# A nanobody against the Sporolactobacillus gp6-like connector protein

The nanobody covers a mostly helical surface of the phage gp6-like head-tail connector protein from Sporolactobacillus. Leucine, methionine and phenylalanine side chains make much of this surface hydrophobic, with two arginines and a glutamate adding charge.

Target sequence: MPLTVDTLKSQLRIDSTDDDAFISELLAEAQDYIIHSVDSTQDISVYETHLMFDRACALLVGHWYFNRQQSYTASRMLPLDIPFGVTEIISMLRGIMIITPDPTTTSTGGGF

Starting nanobody: QVQLVESGGGLVQPGGSLRLSCAASGSISSNVEYGWYRQAPGKQRELVAHILPSGSALYADSVKGRFTISRDNAKNTVYLQMNSLKPEDTAVYYCNEDDADEIVYDLLKGGGGASWGQGTQVTVSS

Structure prediction before any mutation:
């Protein structure tokens, strides 16, 4: 099921409606970030079939929301200081999203 | 309210294998998610693997391809199969459980509220 602002607020324990528009914008940004990190040729409807896509988006939105005075430096916080599993989820989704093989370079693309 | 007991640790040679088990008891959520974490002396605790209620697994890059997380819901038990062990895998391994509806907040907060076991030592040494 698609992630909503209300579901995000529940997961992040946000009780106010004051930031709903901001959270909505953060969600769109998180979705775009994950899609472009994994495979930008796939429609968002493919990503929305994977619960881990929503998990990664929720972690990013929460991270950006709770650290909003640091939002412009978020890239420095992503690799090691950001919520557990976002990088690992991207890696997992890359494995699921089958990229069209190049016959000369993809003999190892499905490598064990 | 949930008690977790890890087992299966030990001393093993590089390249060897171990299988860790974690038995959960108490008031376990029907929507439970399990994880394995590890902590070497003087280092921060780090994620090893998570397994969702659906059975979907997530791995740290340092263990991907070598470790496999699995769960037996009938026994409320989570496993970590560790193959091709390296000296760098030496640590105390902890299992963790959380409700899938709470885990995002708990991860963002640095793990508060989650249930943890006492740990099992894994030592990889020649």
């Amino acid at each position: 099921m698609p992630l909503t602002v209300d579901t995000l607020k529940s997961q992040l324990r946000i009780d106010s409606t004051d930031d709903d528009a901001f959270i909505s914008e953060l969600l769109a940004e998180a979705q775009d970030y994950i899609i472009h990190s994994v495979d930008s040729t796939q429609d968002i409807s493919v990503y929305e079939t994977h619960l881990m896509f929503d998990r990664a988006c929720a972690l990013l939105v929460g991270h950006w929301y709770f650290n909003r005075q640091q939002s412009y430096t978020a890239s420095r916080m992503l690799p090691l200081d950001i919520p557990f599993g976002v990088t690992e989820i991207i890696s997992m989704l890359r494995g699921i999203m089958i990229i069209t093989p190049d016959p000369t370079t993809t003999s190892t693309g499905g490598g064990f | 309210q949930v008690q977790l007991v890890e087992s299966g640790g030990g001393l093993v040679q590089p390249g060897g294998s171990l299988r860790l088990s974690c038995a959960a008891s108490g008031s376990i959520s029907s929507n439970v998610e399990y994880g394995w974490y590890r902590q070497a002396p003087g280092k921060q605790r780090e994620l090893v693997a998570h397994i969702l209620p659906s059975g979907s697994a997530l791995y740290a890059d340092s263990v991907k391809g070598r470790f496999t997380i699995s769960r037996d819901n009938a026994k409320n038990t989570v496993y970590l199969q560790m193959n091709s062990l390296k000296p760098e895998d030496t640590a105390v391994y902890y299992c963790n459980e959380d409700d899938a509806d709470e885990i995002v907040y708990d991860l963002l907060k640095g793990g508060g509220g989650a249930s943890w076991g006492q740990g099992t030592q894994v030592t990889v040494s020649s």

All structures and effects on binding described here are computed, not measured. Numbering runs sequentially along each chain and follows no antibody scheme. Each design is made from, and compared with, the best one so far, called the template.

## CDR3 beside target Arg13

E102D+I103P changes binder Glu102, which forms a salt bridge with target Arg13, and Ile103, which grazes target Arg55. The design ranks far lower than the starting template and has no reliable binding pose. The shorter aspartate may fall short of the arginine, or proline may distort the loop.

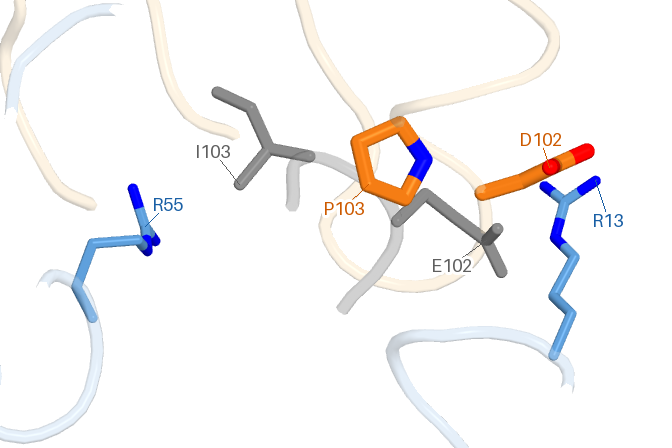
E102D+I103P laid onto the template's pose near target Arg13 and Arg55, with old side chains gray, new ones orange and target residues blue. Each close-up shows one of several predicted models, with close polar atoms joined by dashes; the text follows the consensus of the predictions, so the two can differ.

Y105E replaces a binder tyrosine that rests against target Leu12 and Arg13. This edit is predicted to destabilize the complex severely, and the nanobody can no longer be placed with confidence. Although glutamate could in principle pair with the arginine, its charge apparently cannot substitute for a broad aromatic surface.

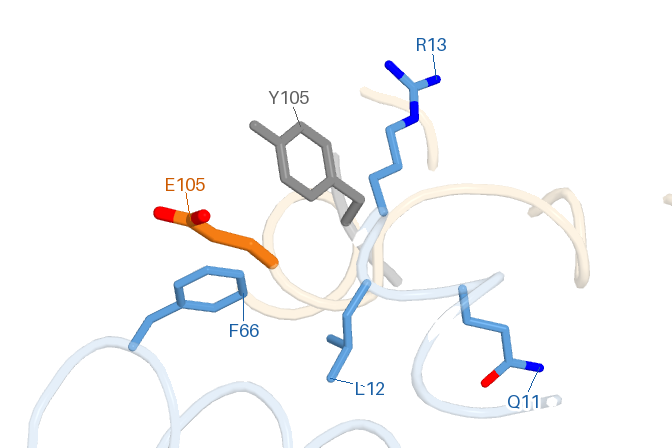
Y105E with target Gln11, Leu12, Arg13 and Phe66.

## CDR2 and CDR3 across the hydrophobic face

In S56D+L107M, binder Ser56 starts without a consistent partner, while Leu107 lies against target Leu59 and Phe84. The pair is expected to enhance affinity and enters the template. Asp56 brushes target Met52, and Met107 keeps the Phe84 contact. Elsewhere, binder His50 gains target Phe84 and binder Leu58 gains target Met92. CDR2 may sit more snugly, though this design cannot show which edit is responsible.

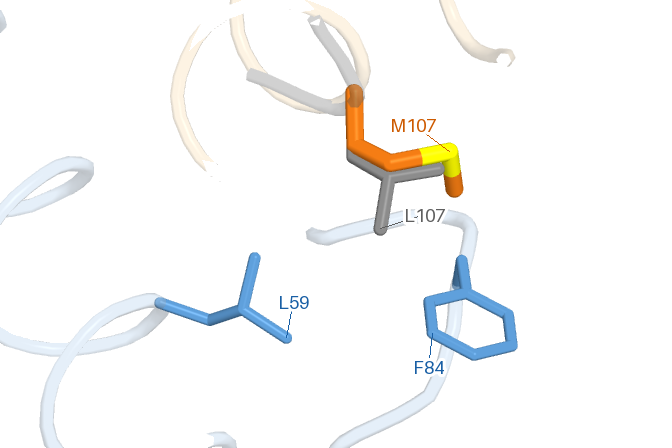
L107M with target Leu59 and Phe84.

D101N+I103K+Y105F alters three CDR3 residues. Asp101 and Ile103 lightly touch target Gln11 and Arg55, respectively, and Tyr105 now meets target Leu12, Arg13 and Phe66. A large reduction in affinity is expected, and no dependable pose emerges. Removing an acid and adding a lysine near two target arginines may be unfavorable, as may losing the tyrosine hydroxyl.

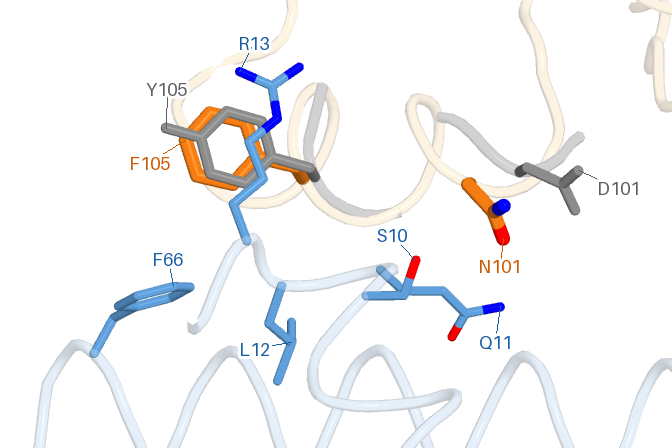
D101N+Y105F with target Ser10, Gln11, Leu12, Arg13 and Phe66.

Y59F+D101E+L108N makes conservative changes to binder Tyr59 and Asp101, which skim target Glu88 and Gln11, respectively. It also replaces Leu108, nestled among target Leu59, Gly62, His63 and Phe66. The design ranks far below the template, with its placement uncertain. A polar amide in the leucine's largely nonpolar site is a plausible cause, but the other edits may contribute.

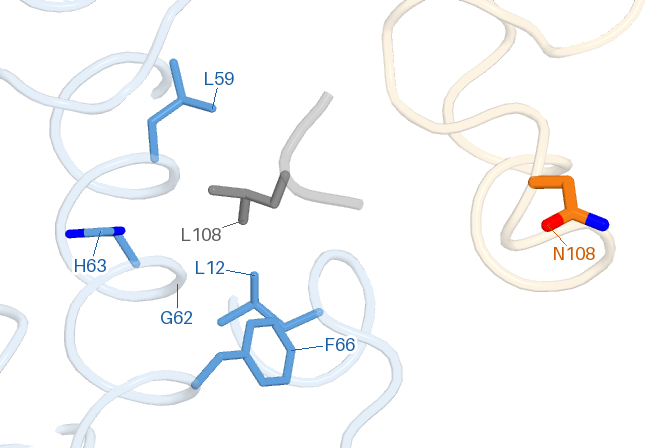
L108N laid onto the template's pose, with target Leu12, Leu59, Gly62, His63 and Phe66.

L58F+Y105F enlarges binder Leu58, which touches target Met52, Phe84, Glu88, Ile89 and Met92, and removes the hydroxyl from Tyr105, beside target Leu12, Arg13 and Phe66. Together they are predicted to destabilize the complex greatly. The pose shifts, Phe58 lacks the Phe84 contact, and Phe105 keeps only Arg13. Binder Asp106 loses its salt bridge to target Arg13, and binder His50 leaves Phe84. New contacts from binder Val104 to target Gln11 and binder Met107 to target Leu59 apparently do not compensate.

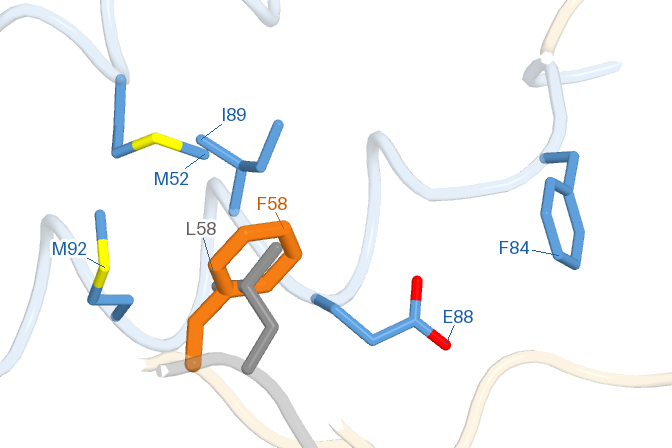
L58F with target Met52, Phe84, Glu88, Ile89 and Met92.

L52G+Y105D removes the binder leucine side chain lying against target Met52 and puts an acid in place of the ring that meets target Leu12, Arg13 and Phe66. Affinity is expected to fall sharply, and the binding mode is unresolved. Both edits strip away nonpolar surface, and the result echoes Y105E.

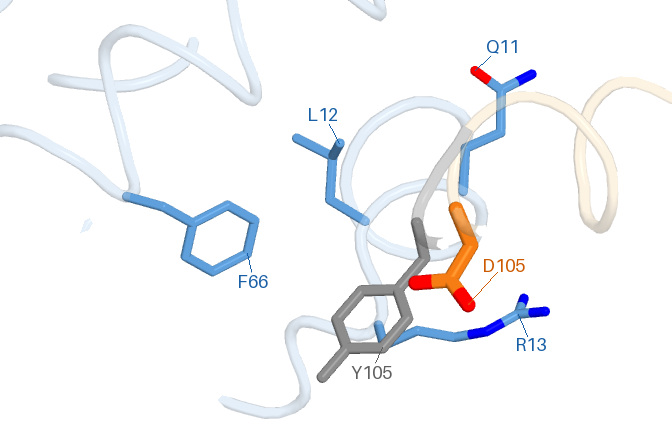
Y105D with target Gln11, Leu12, Arg13 and Phe66.

L52D+Y105F changes the same residues, placing the acid beside target Met52 and retaining a ring at binder position 105. This design ranks lower. In a shifted pose, Asp52 has no lasting contact and Phe105 again holds only target Arg13. Binder His50 trades target Phe84 for Met52, Leu58 trades target Ile89 for Ile96, Leu47 gains target Met92, and Val104 loses target Leu59. A charge probably suits the methionine poorly, although Y105F may share the blame.

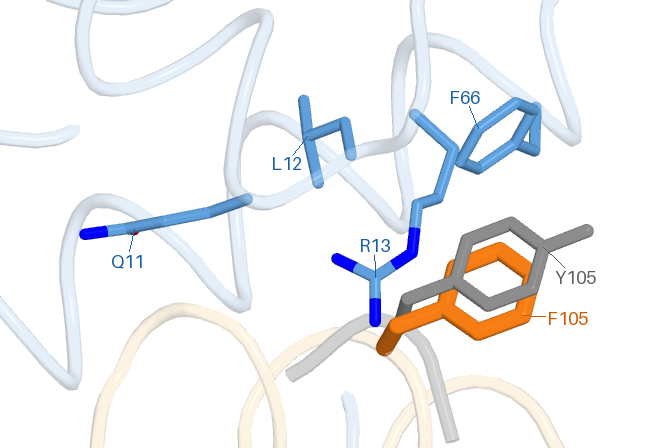
Y105F with target Gln11, Leu12, Arg13 and Phe66.

## The target helix from Leu51 to His63

E33A+I103R+L108I removes binder Glu33's salt bridge to target Arg55 and puts an arginine where Ile103 grazes that same residue. It also reshapes Leu108, in its site at target Leu59, Gly62, His63 and Phe66. Strong destabilization is predicted, with no trustworthy pose. Replacing attraction to Arg55 with possible repulsion could explain this, as could a poor fit of isoleucine.

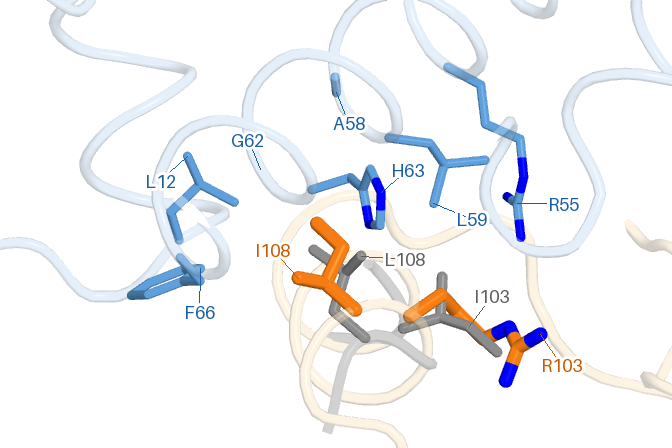
I103R+L108I with target residues including Arg55, Leu59, Gly62 and His63.

L52F puts an aromatic ring in place of the binder leucine touching target Met52. The edit is predicted to stabilize the complex and is carried forward. Phe52 reaches target Leu51 as well as Met52, while binder His50 loses target Phe84. The larger side chain probably covers this hydrophobic patch more fully.

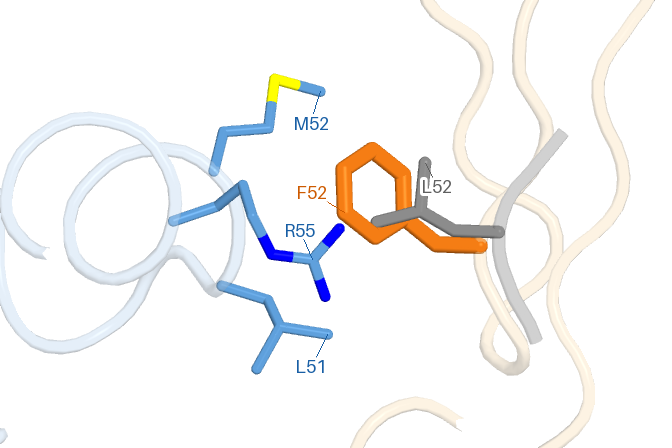
L52F with target Leu51, Met52 and Arg55.

L108M substitutes an unbranched chain for the binder leucine at target Leu59, Gly62, His63 and Phe66. It is expected to reduce affinity. Met108 retains all of these partners except Phe66, while binder Val104 loses target Leu59 and Tyr105 loses target Phe66. Leucine's compact shape may help seat the neighboring loop residues in a way that flexible methionine does not.

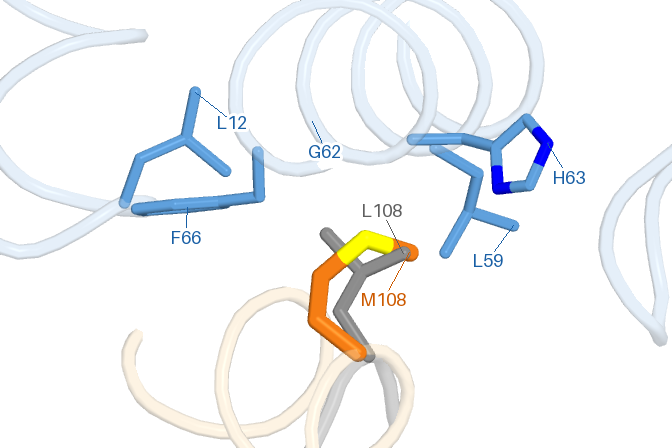
L108M with target Leu12, Leu59, Gly62, His63 and Phe66.

V104M lengthens a binder side chain tucked against target Gln11, Ala58 and Leu59. The design ranks far lower and yields no convincing arrangement of the two proteins. Since both residues are hydrophobic, the likely problem is shape: a space that fits valine may have no room for methionine.

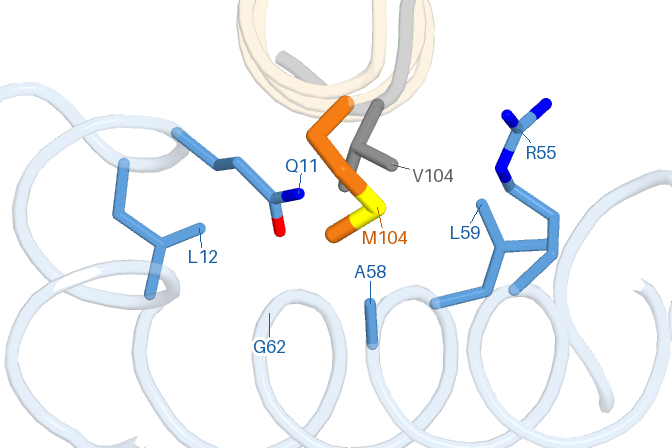
V104M with target Gln11, Leu12, Arg55, Ala58, Leu59 and Gly62.

F52V shrinks the binder residue spanning target Leu51 and Met52. The complex is predicted to be less stable. Val52 still touches both residues, so the contacts alone do not explain the drop, though valine presumably buries less of their surface.

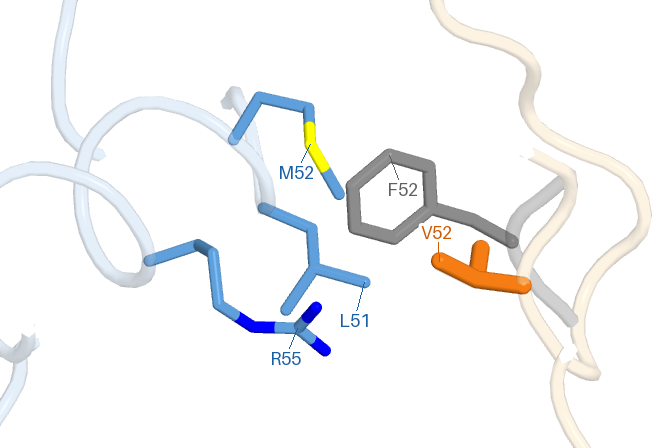
F52V with target Leu51, Met52 and Arg55.

L108Y brings a large ring into the binder leucine's site among target Leu59, Gly62, His63 and Phe66. Expected affinity is greatly reduced. Tyr108 forms a hydrogen bond to His63 but loses Leu59, and the pose shifts, with binder Tyr105 leaving target Phe66 and Leu58 gaining target Phe84. The ring seems too bulky, and the added hydrogen bond does not appear to repay the disturbed fit.

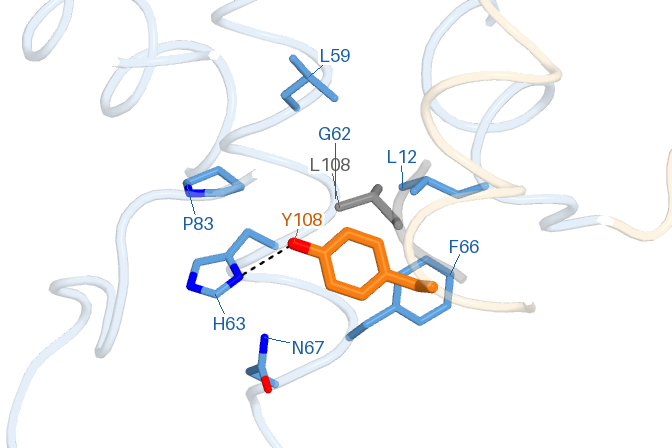
L108Y with target residues including Leu59, Gly62, His63 and Phe66.

## Around target Met52, Arg55 and Phe84

H50D+L58Y+M107G spans two binder loops. His50 has a marginal contact with target Arg55, Leu58 lies along target Glu88, Ile89 and Met92, and Met107 bridges target Leu59 and Phe84. The combination ranks far lower, and its pose is too uncertain to read. Glycine may leave a hydrophobic gap, tyrosine may crowd its site, or aspartate may be costly to bury.

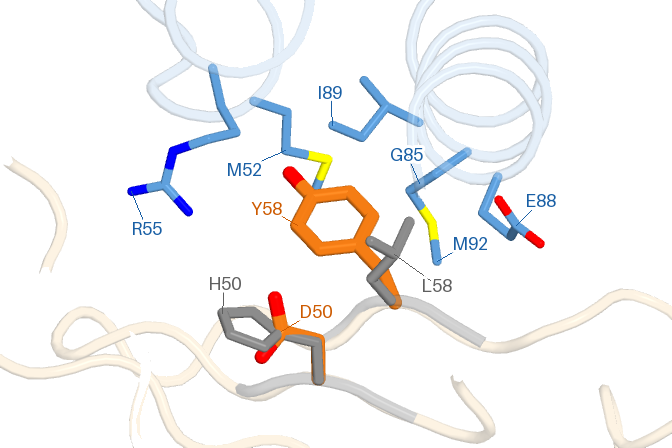
H50D+L58Y laid onto the template's pose, with target Met52, Arg55, Gly85, Glu88, Ile89 and Met92.

D56G removes a binder side chain that only brushes target Met52. The edit is predicted to destabilize the complex substantially. Gly56 has no regular target partner, and the pose moves. So faint a contact hardly explains the loss; glycine may instead loosen the conformation of CDR2.

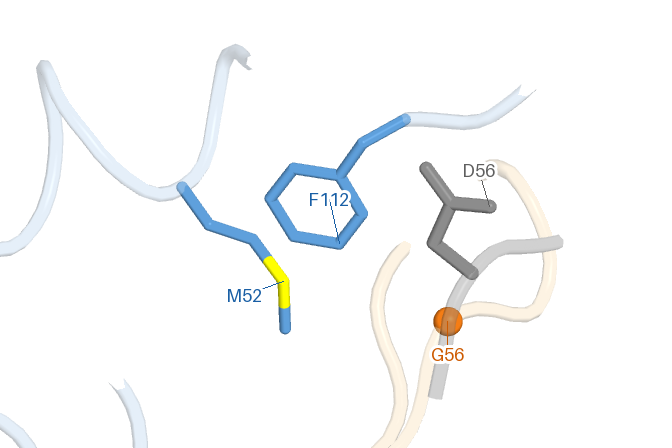
D56G with target Met52 and Phe112.

M107L restores the original binder leucine where methionine touches target Leu59 and Phe84. Expected affinity is essentially unchanged, and the template keeps Met107. Leucine reaches the same partners, so either side chain appears adequate. This suggests that S56D mattered more in the earlier pair, though the template has changed since then.

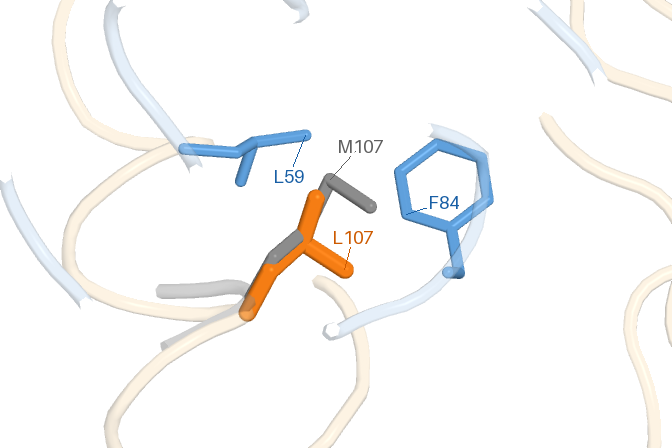
M107L with target Leu59 and Phe84.

P53I+S54N+I103F changes binder Pro53 and Ser54, neither in sustained contact with the target, and Ile103, at the edge of target Arg55. The design ranks higher and becomes the template. Ile53 lightly touches target Leu51 and Arg55, Asn54 settles against Leu51, and Phe103 lies against Arg55. An aromatic ring can interact favorably with arginine, but no single edit can be credited. Binder Tyr105 loses target Phe66, which suggests that this contact is dispensable.

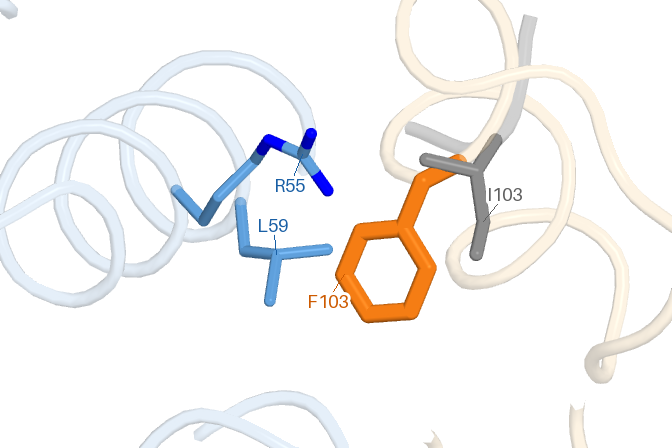
I103F with target Arg55 and Leu59.

## The whole interface

The best design carries L52F+P53I+S54N+S56D+I103F+L107M. It ranks far higher than the starting nanobody, and its interface is predicted with confidence.

Final nanobody: QVQLVESGGGLVQPGGSLRLSCAASGSISSNVEYGWYRQAPGKQRELVAHIFINGDALYADSVKGRFTISRDNAKNTVYLQMNSLKPEDTAVYYCNEDDADEFVYDMLKGGGGASWGQGTQVTVSS

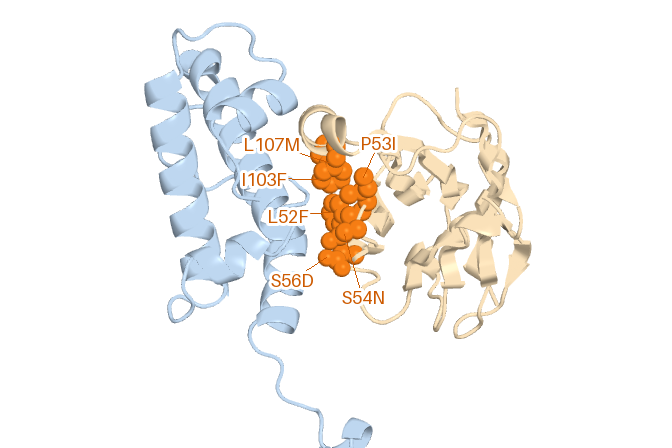
The final complex, with the target pale blue, the binder pale orange and side chains that differ from the start as orange spheres.

The predictions favor a closely fitted hydrophobic core in CDR3. It consists of small Val104 against target Ala58 and Leu59, Tyr105 against target Leu12 and Arg13, and Leu108 against target Leu59, Gly62 and His63. Either leucine or methionine serves at binder position 107, between target Leu59 and Phe84.

In CDR2, they favor broad coverage of target Leu51 and Met52, with phenylalanine at position 52 ahead of leucine or valine, and aspartate at 56 well ahead of glycine. Binder Ile53, Asn54 and Phe103 are supported as a group. Binder Glu33 and Glu102 supply salt bridges to target Arg55 and Arg13, respectively, and Leu58 covers target Glu88 and Ile89. These three look worth retaining, although each is changed only alongside other edits.

The predictions argue against an acid at binder position 105, methionine at 104, and methionine or tyrosine at 108. Every design containing Y105F also ranks below its template, though that edit never appears alone. Overall, they favor preserving the side-chain shapes of the CDR3 core while adding contact around target Leu51, Met52 and Arg55.